Student: Which surface of the target, a glutathione peroxidase from Cyanophyceae, does this 65-residue minibinder cover?

The target is: MLVAIKQTGERVRADTYKTAHEIRLKYPLGSLLCPLCKGGVFARGRKGFVLHFVHQHTCTSSIVRHPESPEHEEGKMQIAKFLEKQILKDGQGLATIEIEYLLPNCGEHGRIADVAVVYKNNNLLIAECQLSRITPDELEQRTRDYHSIGADVLWFLGKDADTSDNRTWLRSVFGAVGRIEFKYDSD

The starting binder is: DYELVIIVHIDGDGNVVELRVSIRNPNGQIVASLVIVFNPDGDVVDEDDDDDEDLLYLLLRRSRR

Predicted structure:
Amino acid sequence: MLVAIKQTGERVRADTYKTAHEIRLKYPLGSLLCPLCKGGVFARGRKGFVLHFVHQHTCTSSIVRHPESPEHEEGKMQIAKFLEKQILKDGQGLATIEIEYLLPNCGEHGRIADVAVVYKNNNLLIAECQLSRITPDELEQRTRDYHSIGADVLWFLGKDADTSDNRTWLRSVFGAVGRIEFKYDSD
Amino acid sequence: DYELVIIVHIDGDGNVVELRVSIRNPNGQIVASLVIVFNPDGDVVDEDDDDDEDLLYLLLRRSRR
């Protein structure tokens, strides 16, 4: 997970720091909490890897979480950077970008959006980094949940989610297909 | 129907070195693109974008109807 909270509830984004050591120096062990279960978390990551927070103990939250693969954490970060670049470039303070944004009224038990664009007028655009397999029925249900709270959603499918059935569904609903790919150098 | 593709380029050390975004129209033509280049610390050191960014913005705004 990319966001922790202080005991005051203030959000701390891991990506605002250069190293996990820097975070541990500023925030003593036990001072950062999971936004969901309030359990202790600590910073992890080396140079060349996405900085993130890890639970000291298993998270007790009932809210469904996306898998915490390195690619999923990187994908969320890069989608957020892209959206920051595009949206803030066009408008001075029109929106803020939130990562791992809690929507307690979304769906039966709440949802954590991978990325949220929060407009000044309280409109929401959700961006989902969907790397793992998903069906059109699951895409539909998650989309309906976001729509039910007045949020729009943009899906970015990774290779394992990029099926012809999913593309057909996305085209029928949105008129567009979003994809995300990871290209690795062979070293 | 439009296609938006994000490509994250990761070097042999695990650093993101480039973010490439493109939008294709229904005819398969690229109508918008963005390239951002990063240093090993993750700071932006270069970027190049297409003047057709209005289409990218329109795609994002389409969801707000």

Tutor: It covers an exposed strand and the helix beside it. The binder's first strand pairs with target residues V177 to D185, its sheet lies against the target helix bearing F82, K85 and K89, and its own helix reaches L125 and D152. All structures and outcomes here come from computation, and none has been checked in the laboratory.

Student: Each step mutates the reference, the best binder so far. What does I6→A do in the first strand?

Tutor: Predicted binding is improved, and this becomes the reference. A6 keeps the backbone hydrogen bonds to target R179 and E181 and still touches F156 and I180, while binder F38 gains contact with K81. A smaller side chain may let the two surfaces settle together.

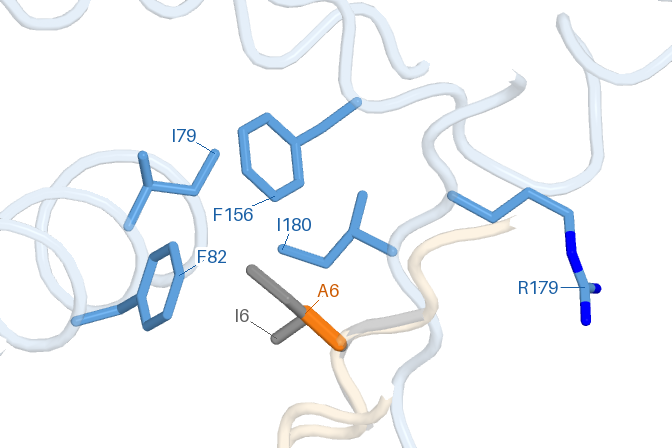
I6→A near target F82, F156 and I180, with the old side chain gray, the new one orange and target residues blue. Only one of the repeated predictions is pictured each time, with dashes for its possible hydrogen bonds; the text counts only contacts that most of the models share.

Student: And I7→G next door?

Tutor: It is strongly disfavored by the calculation, with no reliable binding pose. I7 only grazes target E181 and K183, so lost contacts hardly explain this. Glycine's flexibility may destabilize the pairing strand.

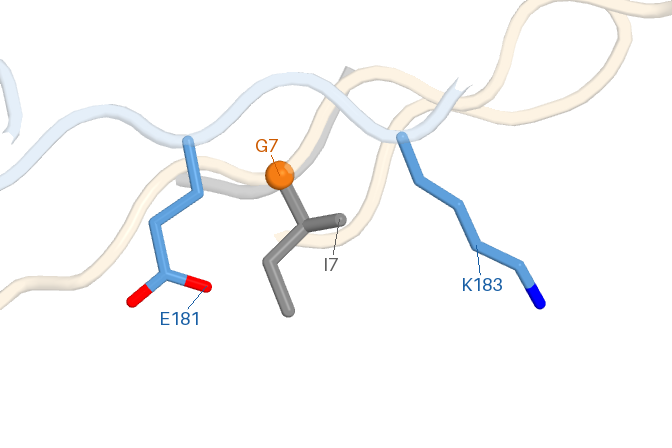
I7→G beside target E181 and K183.

Student: What about E3→L, early in that strand?

Tutor: Predicted binding is essentially unchanged, so the reference stays. Salt bridges to target R167 and R179 give way to contact with V177. Binder D1 gains a bridge to R171, which may compensate.

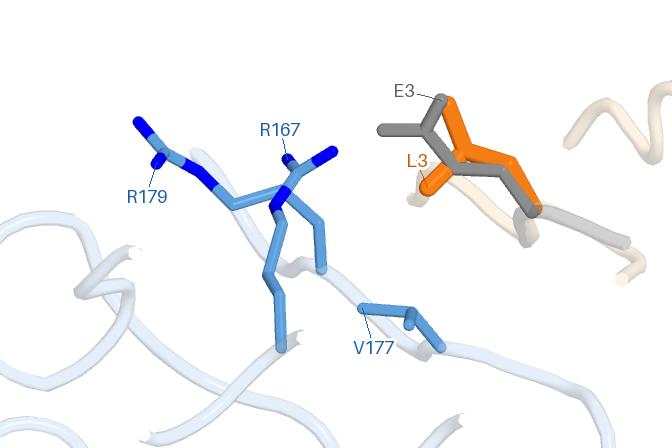
E3→L with target R167, V177 and R179.

Student: How does D1→S/I36→L/Y57→E/L60→Y fare?

Tutor: It outperforms the reference in silico, and all four mutations carry forward. On the binder helix, L60 touches only target L125, whereas Y60 also reaches Y119 and D152 and hydrogen-bonds to N123. S1 and L36 keep their predecessors' contacts, and position 57 has no lasting contact either way. The larger, polar-tipped tyrosine is a plausible cause, but it is not isolated.

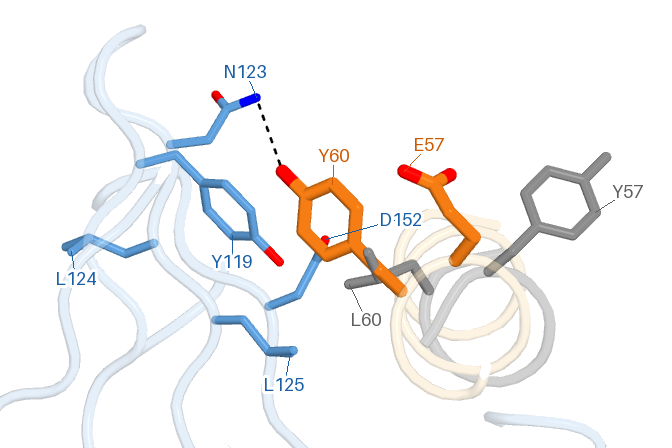
L60→Y and Y57→E with target Y119, N123, L125 and D152.

Student: What happens with I10→R/L56→D/Y60→L?

Tutor: Predicted binding is reduced. R10 gains a salt bridge to target E74, but D56 trades leucine's contact with Q86 for a place near the like-charged D90. L60 meets I87 instead of the tyrosine's partners. Those changes on the binder helix may outweigh the new bridge.

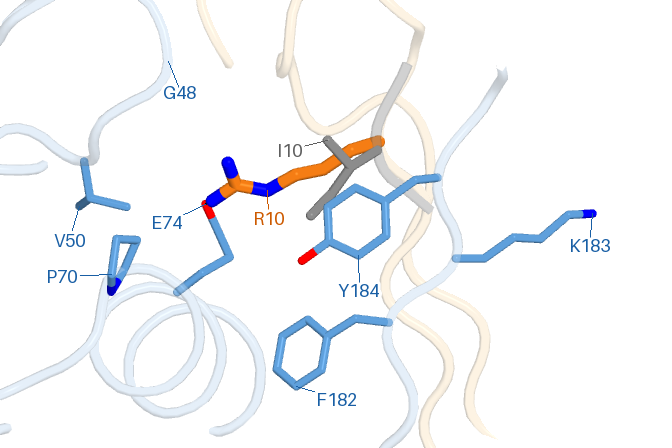
I10→R with target E74, F182, K183 and Y184.

Student: And E47→L/L55→Q/Y60→H?

Tutor: That set is inferior by the score. On the binder's fourth strand, L47 still touches target K85 but cannot form the salt bridge. Q55 puts a polar group against F82, where leucine seems better suited. H60 keeps L125 and hydrogen-bonds to D152, but loses Y119 and N123. Any of these could contribute.

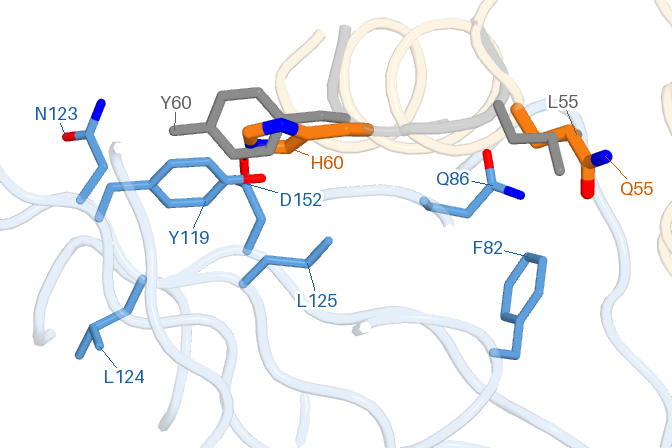
Y60→H and L55→Q with target F82, Q86, Y119, L125 and D152.

Student: What of A6→Y/G14→H/V21→S/L36→Q?

Tutor: It is predicted to be highly deleterious. Y6 adds contact with target F82, and H14 meets G48 and F49. However, S21 nearly loses F82, Q36 leaves K85, and binder V8 and L19 shed contacts too. Since alanine also beats isoleucine at position 6, I suspect the ring wedges the surfaces apart, though the polar replacements may share the blame.

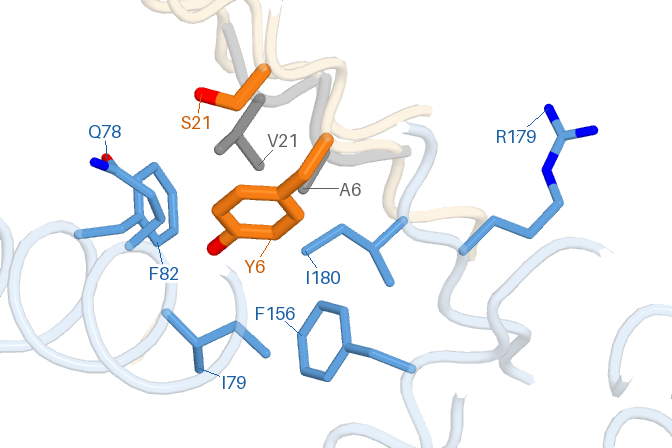
A6→Y and V21→S with target Q78, F82, F156 and I180.

Student: Suppose we take E3→L/I7→N/D43→T?

Tutor: The variant underperforms in silico. L3 again swaps the target R179 bridge for V177. T43 loses its loop's bridge to K18, although binder D41 takes that over. N7 only brushes E181. Because E3→L was neutral on an earlier reference, suspicion falls on the other two; asparagine, like glycine, tends to form strands less readily than isoleucine.

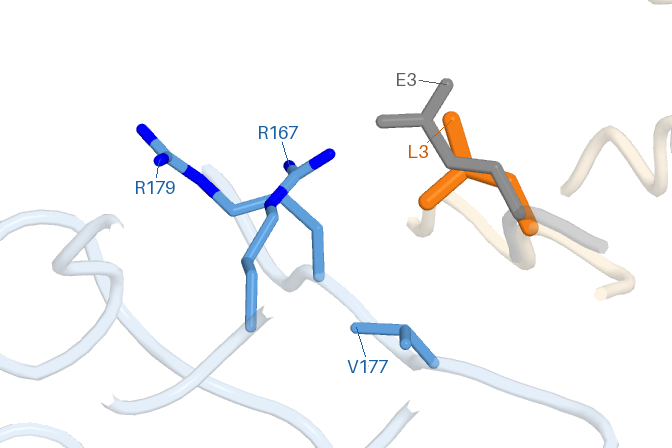
E3→L beside target R167, V177 and R179.

Student: How about V8→G/D13→Q/D49→Q?

Tutor: Predicted binding is greatly reduced. G8 keeps the backbone pairing but lacks the side chain that nestles among target Q78, I180 and F182. The glutamines give up salt bridges, position 13 to K47 and position 49 to K89. An emptied pocket and lost charge pairs could both be costly.

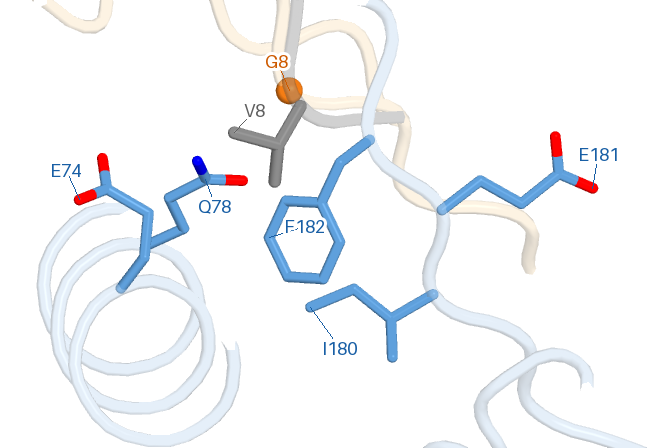
V8→G with target Q78, I180 and F182.

Student: And Y2→L/V8→A/H9→Q/E47→D?

Tutor: The calculation disfavors it heavily and cannot place the binder with confidence, so the new contacts are unknown. In the reference, Y2 lies against target A176, V8 fills its pocket, H9 hydrogen-bonds to D185 and E47 pairs with K85. The mutations disturb all of these sites at once.

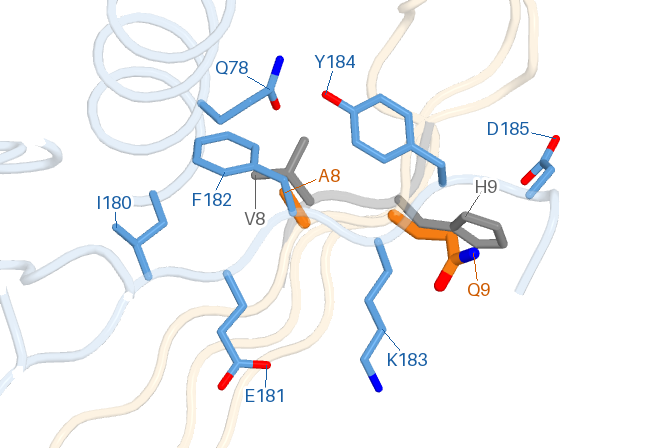
V8→A and H9→Q with target I180, F182, K183 and D185.

Student: What does L59→F do on the binder helix?

Tutor: It is predicted to be neutral and is not kept. Either side chain rests against target L154. Small gains elsewhere, such as binder L4 reaching L154, come with losses at G175 and D152.

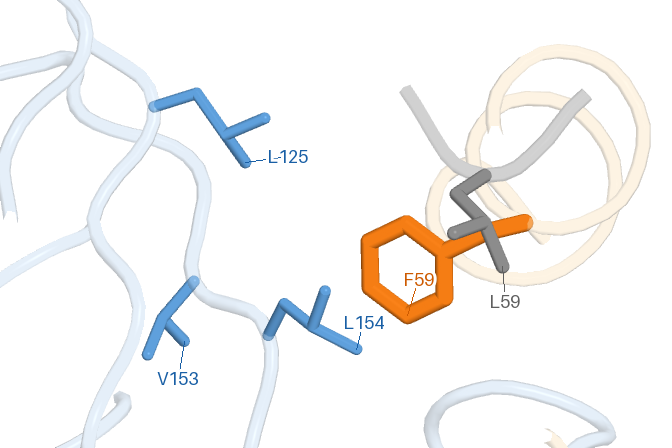
L59→F near target L125, V153 and L154.

Student: What comes of E3→A/V8→T/D49→E/Y60→I?

Tutor: It is far inferior by the score, without a trustworthy pose. A3 cannot bridge to target R179, I60 lacks tyrosine's hydroxyl, and E49 lengthens the partner of K89. T8 has valine's shape but would bring a hydroxyl beside the nonpolar I180 and F182. Their effects cannot be separated.

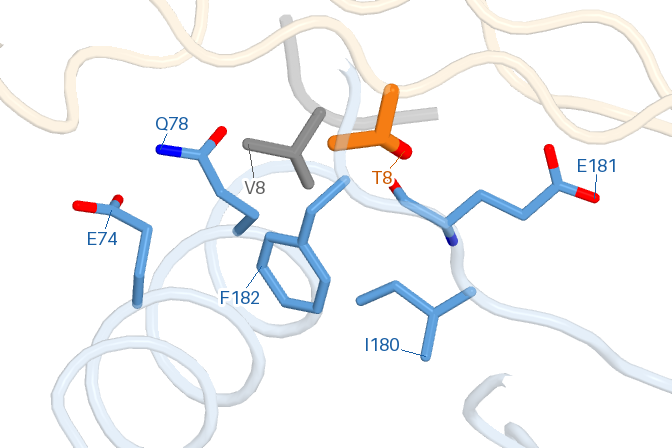
V8→T, laid onto the reference pose, with target Q78, I180 and F182.

Student: And L4→V/V8→A/I10→L/S63→R?

Tutor: This underperforms by a wide margin in silico. V4 keeps target F156, L10 adds F182, and R63 gains a salt bridge to D152, but A8 loses Q78 and I180. Every variant that replaces V8 so far fares much worse, suggesting that the pocket needs valine's nonpolar bulk, although V8 never changes alone.

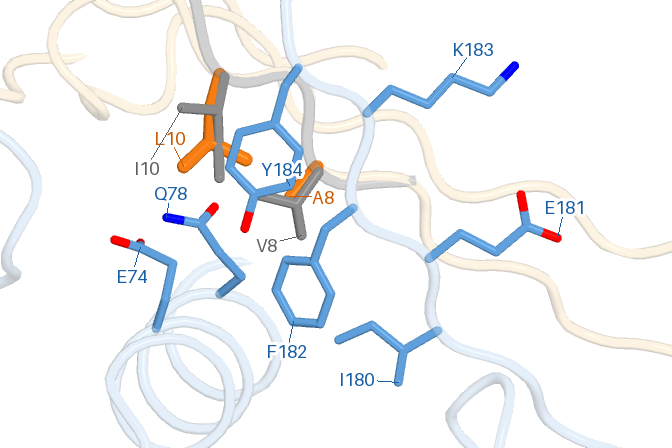
V8→A and I10→L with target Q78, I180, F182 and Y184.

Student: What about D54→S, in the loop before the binder helix?

Tutor: Predicted binding stays about level, and the reference is retained. Serine replaces a like-charge encounter with target D90 by a hydrogen bond. Backbone bonds to K89 and Q86 appear, but binder D51 loses its salt bridge to K89, so the changes may cancel.

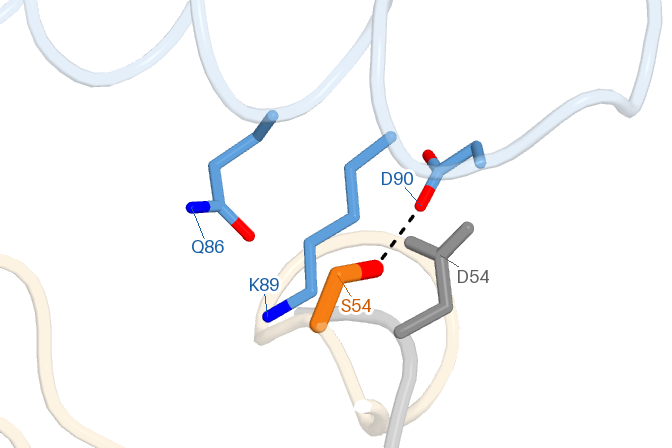
D54→S with target Q86, K89 and D90.

Student: How does I10→V/D54→S/L59→F turn out?

Tutor: It is favored by the calculation and becomes the reference. V10 keeps isoleucine's backbone pairing and its contact with target Y184. S54 bonds to D90 and touches Q86 and K89, while F59 reaches A176 as well as L154. Those two are each neutral alone, so the gain may come from V10 or from the combination; the contacts do not settle it.

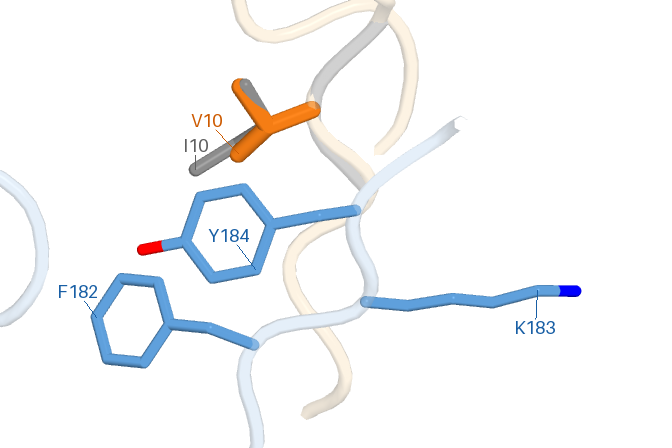
I10→V with target F182, K183 and Y184.

Student: And E57→K on the binder helix?

Tutor: The predicted effect is neutral, so E57 stays. Lysine removes the like-charge pairing with target D90 and still touches it, but forms no salt bridge. Charge at this position appears to matter little.

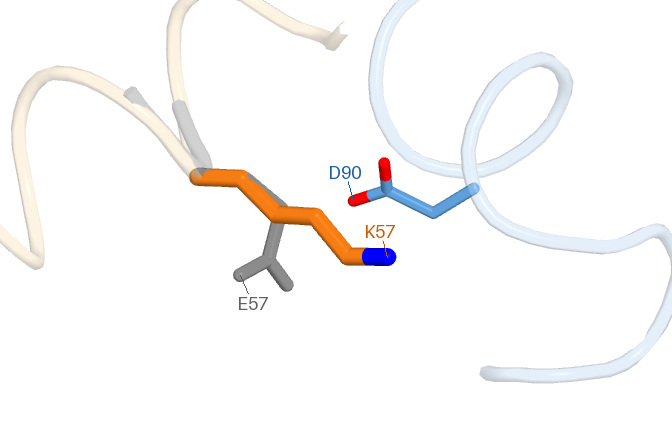
E57→K beside target D90.

Student: What happens with F38→A/D41→N/R64→A?

Tutor: The set is predicted to be deleterious. A38 loses target K81, N41 slips away from K18, and binder L36 and E47 lose K85. Near the binder's end, A64 forfeits arginine's salt bridge to D152, its bond to the V153 backbone and its contact with F174. Support seems to weaken on both flanks.

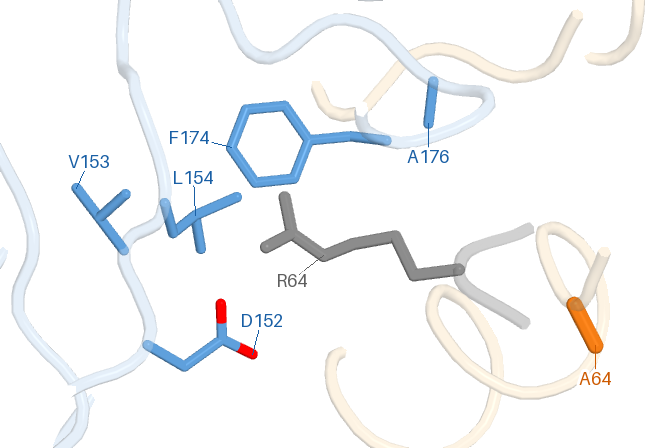
R64→A with target D152, V153 and F174.

Student: And V10→E/L36→I/D52→N/E57→Q?

Tutor: Predicted binding is sharply reduced. I36, N52 and Q57 keep much the same contacts, while binder Y60 loses its bond to target D152. E10 places a negative charge near E74, making repulsion a likely contributor. Yet the arginine variant also lost despite its bridge, so charge matching alone is not enough.

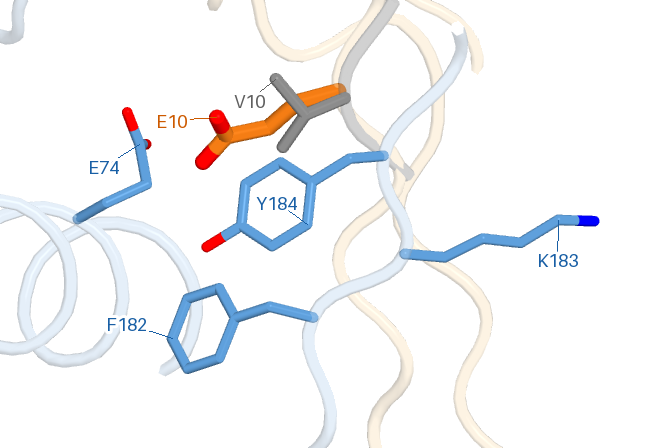
V10→E with target E74, F182, K183 and Y184.

Student: Which design comes out best overall?

Tutor: The one carrying D1→S/I6→A/I10→V/I36→L/D54→S/Y57→E/L59→F/L60→Y. It far outperforms the start in silico, with a confidently predicted interface.

Its sequence is: SYELVAIVHVDGDGNVVELRVSIRNPNGQIVASLVLVFNPDGDVVDEDDDDDESLLELFYRRSRR

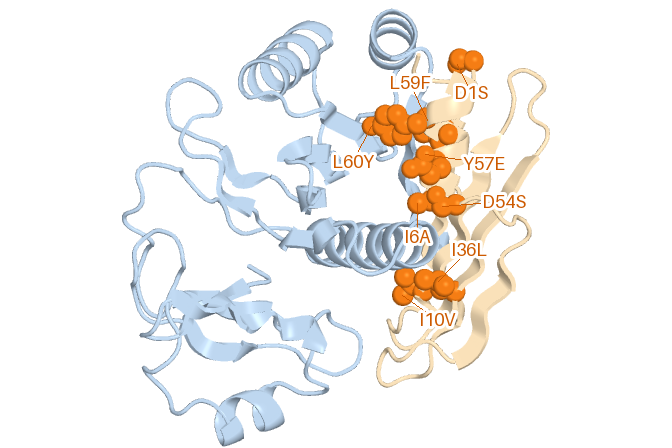
The final complex, with the target pale blue, the binder pale orange and side chains that differ from the start as orange spheres.

Student: So what does this target want from a binder?

Tutor: The predictions favor a stable strand paired with target V177 to D185, with small alanine at binder position 6, strand-forming isoleucine at 7, and valine at 8 and 10. The best design also covers target F82 with nonpolar L19, V21, L34 and L55, sets F38 against K81, and offers the acids E47 and D49 to K85 and K89. Around target L125, L154 and D152, the favored combination is a hydrophobic residue at binder position 59, tyrosine at 60 and arginine at 64. Positions 3 and 57 look more tolerant.

The predictions argue against glycine in the pairing strand, bulk at 6, anything smaller or more polar at 8, polar replacements over F82, and acids at 10 or 56, near target E74 and D90. Apart from I6→A and I7→G, these preferences rest mostly on grouped mutations and remain inferences.